Side-chain changes in a minibinder against a Telmatospirillum siberiense HPt domain

The site on the HPt domain-containing protein from Telmatospirillum siberiense poses a problem of mixed chemistry. Its helices place hydrophobic side chains and small glycine and alanine residues beside charged groups, and a 66-residue minibinder must fit this uneven surface with four strands and their loops.

Target sequence: MMKVGQMTSWNSEKILDPGPLTEAFGSIDADARKTLELFLTSTRPLLGALQMKLLTGDLSGAAAAAHSAKGAANVTGAFRLGSLCAEICTLLRQGDGERAQALAIGLPDAFAEVQEAIRRL

Starting binder sequence: SIEEIKRALEEFFEENGIKAKILQSDDVLLVRIRDDDKGTTTLIFIQQVGDEIIVYVEMYSDDDSD

Predicted structure:
Amino acid sequence: MMKVGQMTSWNSEKILDPGPLTEAFGSIDADARKTLELFLTSTRPLLGALQMKLLTGDLSGAAAAAHSAKGAANVTGAFRLGSLCAEICTLLRQGDGERAQALAIGLPDAFAEVQEAIRRL
Amino acid sequence: SIEEIKRALEEFFEENGIKAKILQSDDVLLVRIRDDDKGTTTLIFIQQVGDEIIVYVEMYSDDDSD
């Protein structure tokens, strides 16, 4: 029986790791900051679509949205949000919409954490 | 597919001597194009969602960051 860490594996990931963009751009410069803003702009509606597709029972479409959100988060260093999306995607591809919906409740807070982390850069 | 788009961009950048970088995670591409002569940067965020490709583009100059 799982006692600790079932939902916390994604919670233990960094909210925003500067590593990916530092490696790509050399530093967290103006281009990196613009990239993170573009990430927020592209990902907010994608997470909204994910949540709507879960509500309407479109598990395949929800999985596609979660997969894309995972990729966007990981390419920018938002590993906690990326890990949450990855778990949701895995559950959806297994047909477990109920557990995916339960995890998806955490999406707004995970996104807000990234948004705040970007603001503090 | 994202792999076809990535390869096409790489060939285009190489053929035209364009200073650019492409990062990829899963079916997402982040493209940065730099034009040092004009002092401009173009960011392209390409996401595959199921059968759809969604593209976000932003171009800005060094003066815009002042």

All structures and outcomes come from computation, and none is measured experimentally. Each mutant is built on the best design so far and compared with it.

The first mutant carries K21H, D27E, V28A and Q47M. Binder Lys21 and Asp27 hydrogen-bond to the target's Ala24 backbone and His67, respectively. Binder Val28 covers target Ser68, Gly71 and Ala72, while binder Gln47 makes only glancing contact. Against the starting design, the mutant is predicted to bind far more weakly. Both hydrogen bonds disappear and Ala28 falls short of Ser68, losses that probably outweigh Met47's new packing against target Ser42.

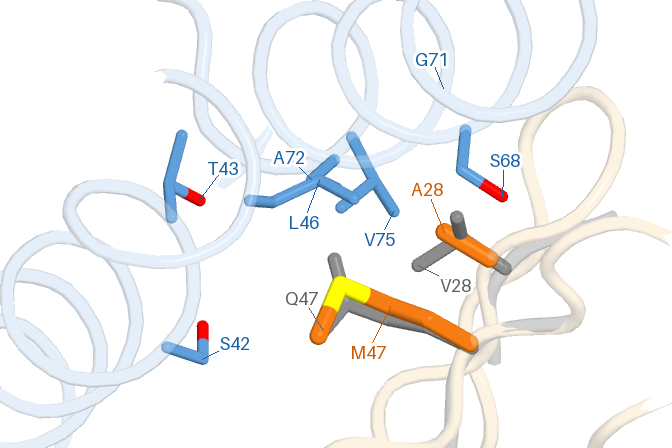
V28A and Q47M near target Ser42, Ser68, Gly71 and Ala72, with old side chains gray, new ones orange and target residues blue. Here and below, any dashes link polar atoms that lie close in one sampled model; the description keeps to bonds found in a majority of the models.

L23A shortens a first-strand leucine that rests on target Ala24 and Val75. With this change, recognition of the target is expected to improve, and it is carried forward. Ala23 hardly reaches either residue, but binder Leu30 now meets target Phe25 and Val75, suggesting that less bulk lets the neighboring strand settle closer.

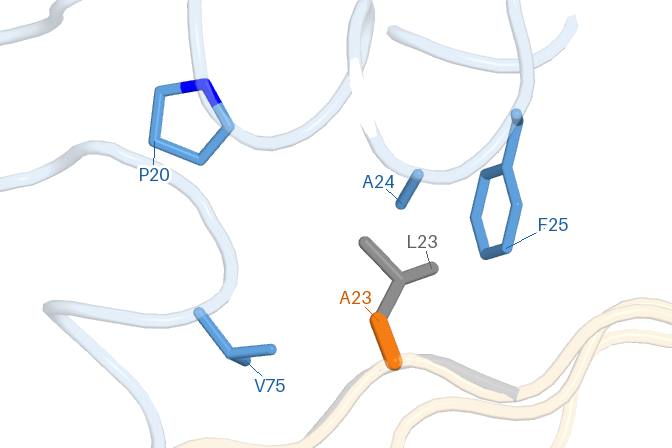
L23A beside target Ala24, Phe25 and Val75.

K21R, S25A, E58S and S65L come together. Binder Lys21 now lies against target Phe25, and binder Ser25 against target Gly71, Asn74 and Val75, while binder Glu58 and Ser65 only graze the surface. Predicted binding improves, making this the best design so far. Arg21 and Ala25 keep the same partners, Ser58 meets target Leu38, and Leu65 reaches target Ala30 and Lys34. The added packing may help, but no single change can be credited.

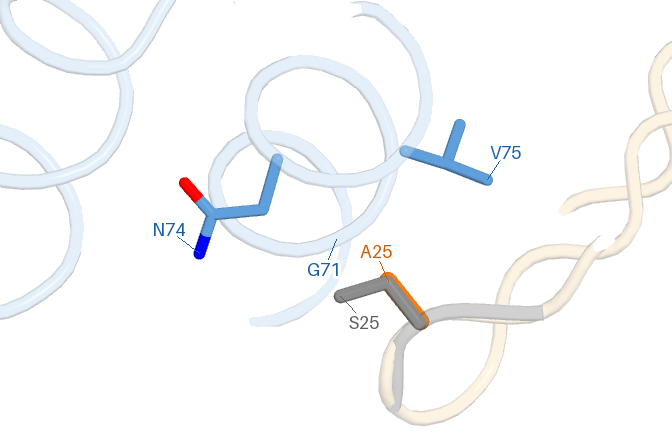
S25A facing target Gly71, Asn74 and Val75.

T40I and Y60I replace a threonine with no stable target contact and a fourth-strand tyrosine that lies on target Asp31 and Lys34, hydrogen-bonding to the former. The computed verdict is detrimental. Ile60 retains only Lys34, which binder Leu65 releases. Since Ile40 also lacks a steady partner, losing the tyrosine is the likelier cause.

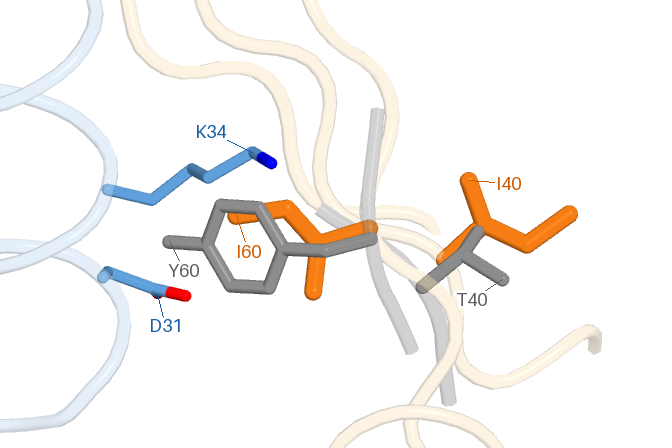
Y60I and T40I, with target Asp31 and Lys34.

F45I and L65S alter the third-strand phenylalanine spanning target Leu38, Phe39, Ala72, Val75 and Thr76, and the loop leucine on target Ala30 and Lys34. The mutant and the best design so far are predicted to bind about equally, so neither change is kept. Ile45 holds only Leu38 and Phe39, and Ser65 disengages, suggesting that the lost contacts are dispensable.

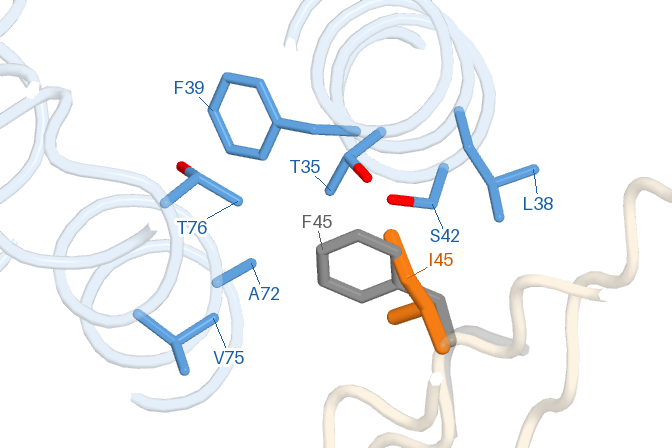
F45I among target Leu38, Phe39, Ala72 and Val75.

The next mutant combines R21L, Y56L, D64S and L65K. Binder Arg21 touches target Phe25, binder Tyr56 target Thr41 and Ser42, and binder Leu65 target Ala30 and Lys34, which binder Asp64 skims. With these changes, modelled recognition deteriorates. Leu21 loses Phe25 and Lys65 disengages, while Leu56 stays in contact. Because the previous mutant tolerates losing Leu65, positions 21 and 56 are plausible causes, as is the new lysine's charge.

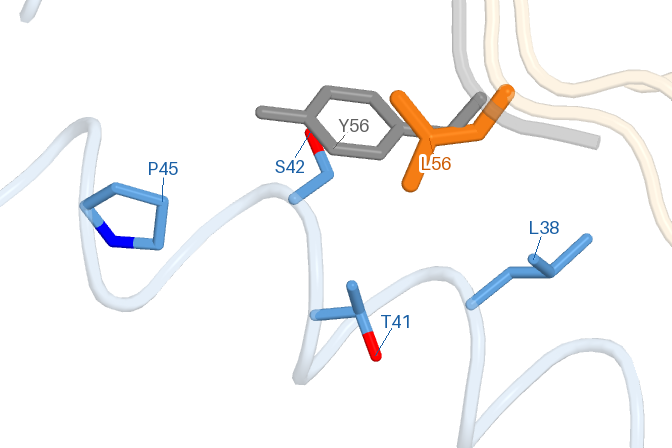
Y56L beside target Leu38, Thr41 and Ser42.

L43I moves the branch point of a third-strand side chain lying on target Lys34 and Thr35. Predicted binding is essentially unchanged, and leucine stays. Ile43 trades Lys34 for target Leu38, apparently an even exchange.

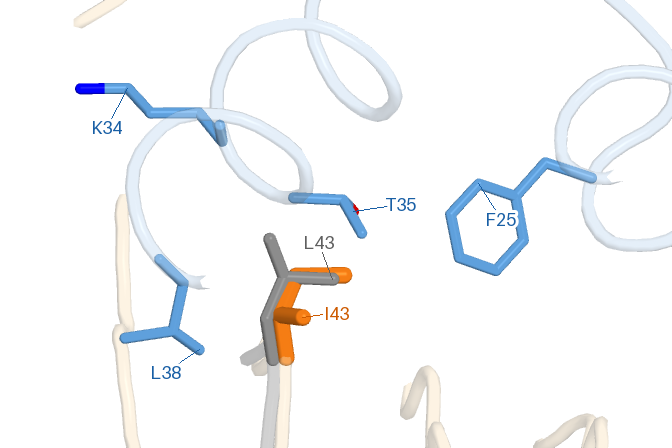
L43I near target Lys34, Thr35 and Leu38.

A23I enlarges the binder alanine that now touches target Phe25. The change is computed to be detrimental. Ile23 regains the original leucine's contacts with target Ala24 and Val75, but the backbone of binder Gln48 loses its hydrogen bond to target Ser68. Together with L23A, this suggests that bulk here hinders seating elsewhere.

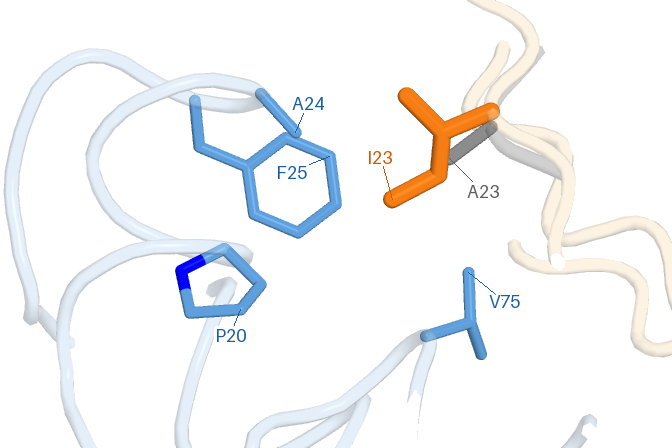
A23I beside target Ala24, Phe25 and Val75.

L30T puts a small polar residue where a second-strand leucine contacts target Phe25, Thr35 and Val75. Relative to the best design so far, the mutant is predicted to bind more weakly. Thr30 reaches only Val75, and binder Val28 and Leu43 also lose contacts. Threonine is probably too short and polar for this largely hydrophobic patch.

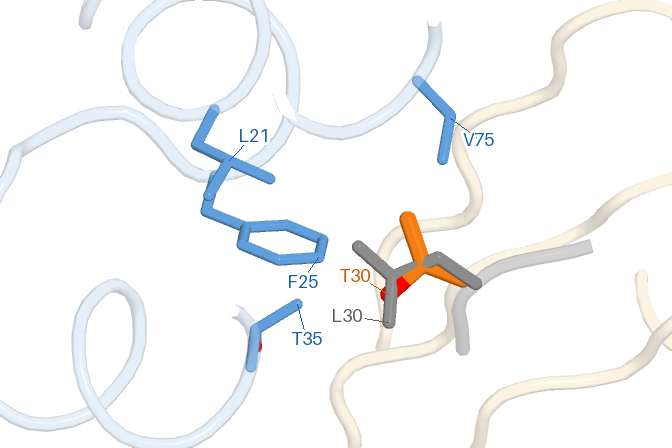
L30T facing target Phe25, Thr35 and Val75.

Y56L and Y60Q remove the fourth-strand tyrosines, one on target Thr41 and Ser42, the other on target Asp31 and Lys34. When both changes are made, recognition is expected to deteriorate. Leu56 adds target Leu38, but Gln60 lacks the hydrogen bond to Asp31, and packing rearranges elsewhere. The loss at position 60 echoes Y60I, although either change could contribute.

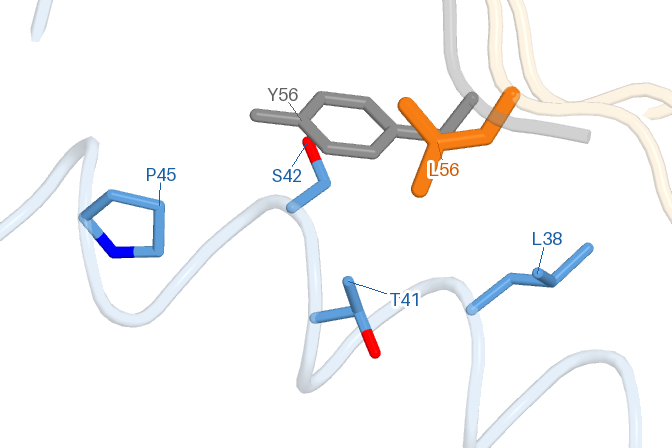
Y56L with target Leu38, Thr41, Ser42 and Pro45.

R21N, V28T, F45H and Y56S affect all four strands, at residues whose target partners include Phe25, Gly71, Phe39 and Thr41, respectively. Predicted binding is greatly reduced. Thr28 hydrogen-bonds to the target's Ala72 backbone and His45 to target Ser42, but His45 gives up much of the phenylalanine's packing and Ser56 scarcely reaches the target. The new bonds probably cannot repay the lost nonpolar contact.

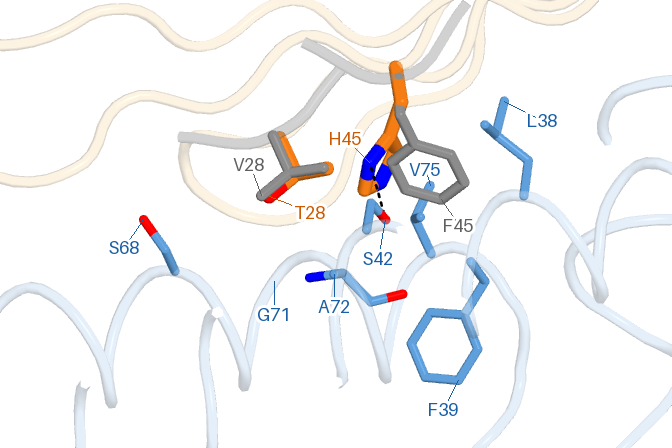
F45H and V28T near target Leu38, Ser42 and Ala72.

V28T and F45M replace the valine over target Ser68, Gly71 and Ala72 and the phenylalanine stretching from target Leu38 to Val75. This mutant is predicted to bind about as well as the best design so far and is not kept. Thr28 again bonds to the Ala72 backbone, and Met45 contacts target Leu38, Phe39 and Ser42. Another sizable nonpolar residue seems sufficient at position 45.

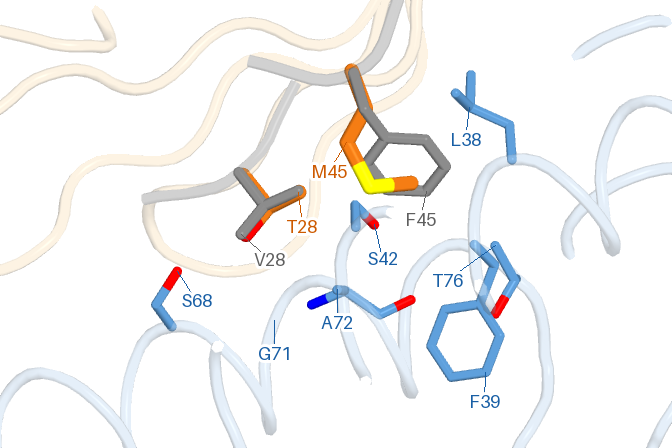
F45M and V28T near target Leu38, Phe39, Ser42 and Ala72.

Q24G, A25R, R32M and Q47E follow. Binder Gln24 and Gln47 only brush the target, binder Ala25 sits on target Gly71, Asn74 and Val75, and binder Arg32 touches target Phe25 and pairs with target Asp31. With these changes, modelled recognition deteriorates sharply. The binder shifts, Met32 cannot form the salt bridge, and binder Asp26 and Asp27 lose their polar links to target Lys70 and His67, despite new bonds from binder Arg21 and Glu47. Crowding by Arg25 is one possible cause.

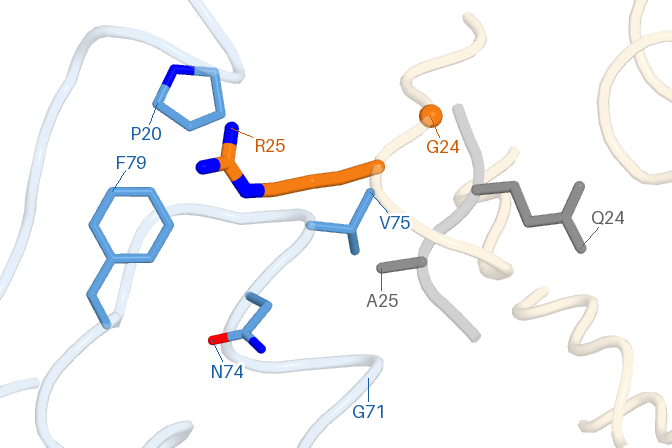
A25R and Q24G near target Gly71, Asn74, Val75 and Phe79.

R21L, D26H, R32W and Y60E replace residues that provide, in order, packing on target Phe25, salt bridges to target Lys70 and Asp31, and a hydrogen bond to Asp31. Predicted binding falls steeply. The mutant cannot be placed reliably on the target, so its contacts offer no explanation, although removing several polar anchors is plausibly costly.

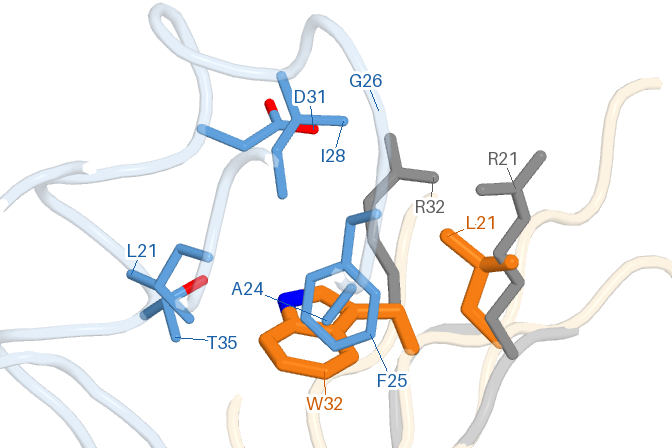
R32W and R21L, laid onto the earlier design's pose, near target Phe25 and Asp31.

F45I alone removes the ring touching target Leu38, Phe39, Ala72, Val75 and Thr76. The computed effect is inconsequential, and phenylalanine stays. Ile45 preserves Leu38 and Phe39, which may be the contacts that matter most here.

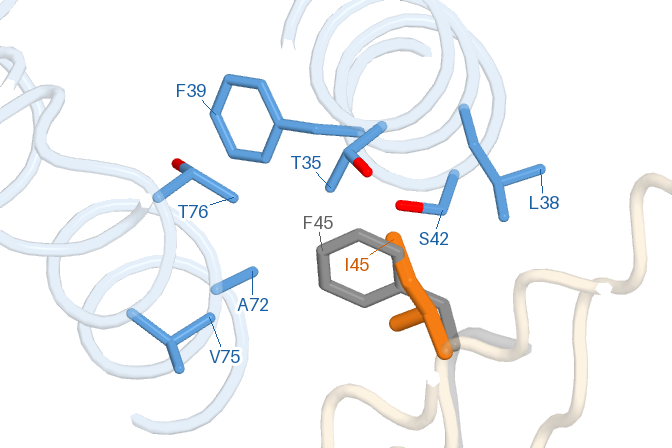
F45I facing target Leu38, Phe39, Val75 and Thr76.

F45T and Y60E replace that same ring and the tyrosine bonded to target Asp31. Compared with the best design so far, the mutant is predicted to bind more weakly. Thr45 retains only target Leu38, while Glu60 loses Asp31 and forms a salt bridge with target Lys34. The new charge pair apparently fails to offset these losses.

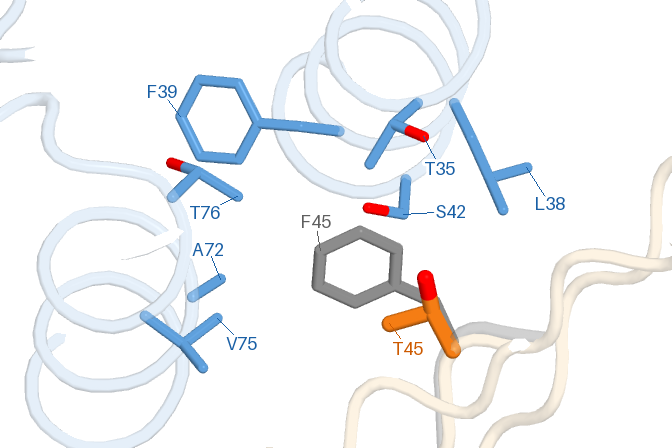
F45T among target Leu38, Phe39 and Ala72.

L43I and Q47M alter the third strand, where the leucine contacts target Lys34 and Thr35 and the glutamine lies loosely near target Ser42, Leu46 and Ser68. With both changes, recognition is expected to improve, and the pair is carried forward. Ile43 meets target Thr35 and Leu38, and Met47 settles against Ser42. As L43I alone is neutral, the gain probably comes from the nonpolar methionine or from the combination.

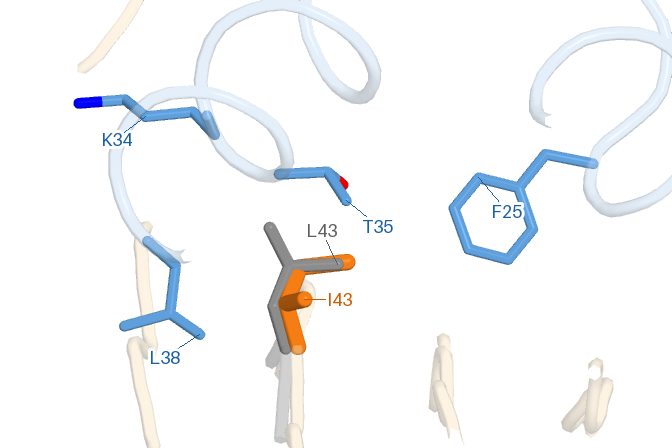
L43I with target Phe25, Lys34, Thr35 and Leu38.

F45I is made on this new background, where the ring touches target Thr35 as well as its earlier partners. Predicted binding is again about the same, and phenylalanine is retained. Ile45 once more holds only target Leu38 and Phe39, suggesting that aromatic character is unnecessary.

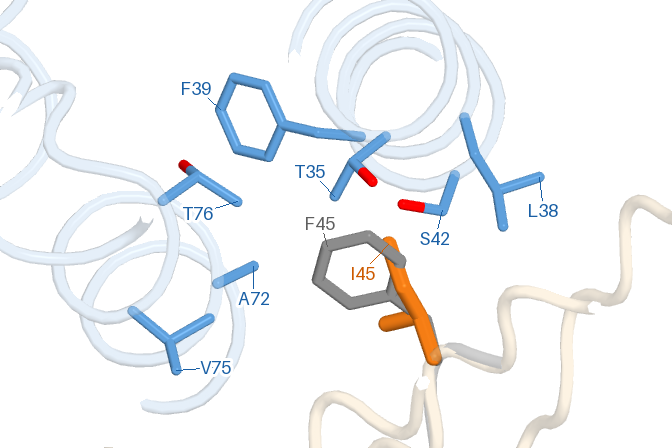
F45I beside target Thr35, Leu38 and Phe39.

The overall best design carries K21R, L23A, S25A, L43I, Q47M, E58S and S65L. It is predicted to bind far better than the starting design, with a confidently modelled interface.

Final binder sequence: SIEEIKRALEEFFEENGIKARIAQADDVLLVRIRDDDKGTTTIIFIMQVGDEIIVYVSMYSDDDLD

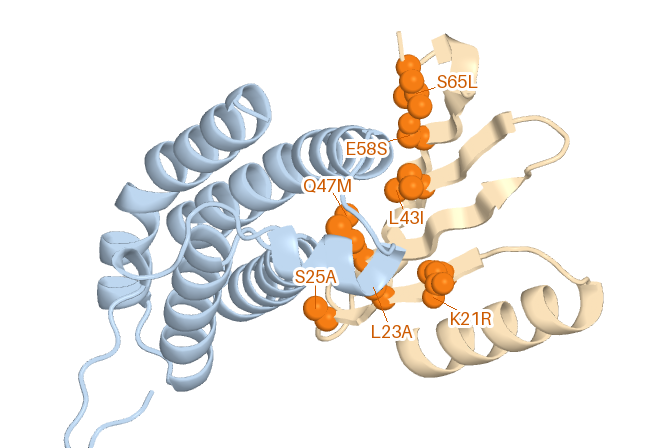
The final complex, with the target pale blue, the binder pale orange and side chains that differ from the start as orange spheres.

The predictions favor a nonpolar binder core, with Leu30 against target Phe25 and Val75, a sizable hydrophobic residue at position 45 against target Leu38 and Phe39, and Ile43 paired with Met47. They favor alanine over leucine or isoleucine at binder position 23, and are consistent with compact residues at positions 25 and 28, over target Gly71.

Around this core, the favored designs keep binder Asp26 and Asp27 by target Lys70 and His67, binder Arg32 and Tyr60 by target Asp31, and binder Tyr56 on target Ser42, although these residues are only changed alongside others. The predictions argue against crowding the first strand, placing small polar residues at positions 30 or 45, and removing several polar anchors at once.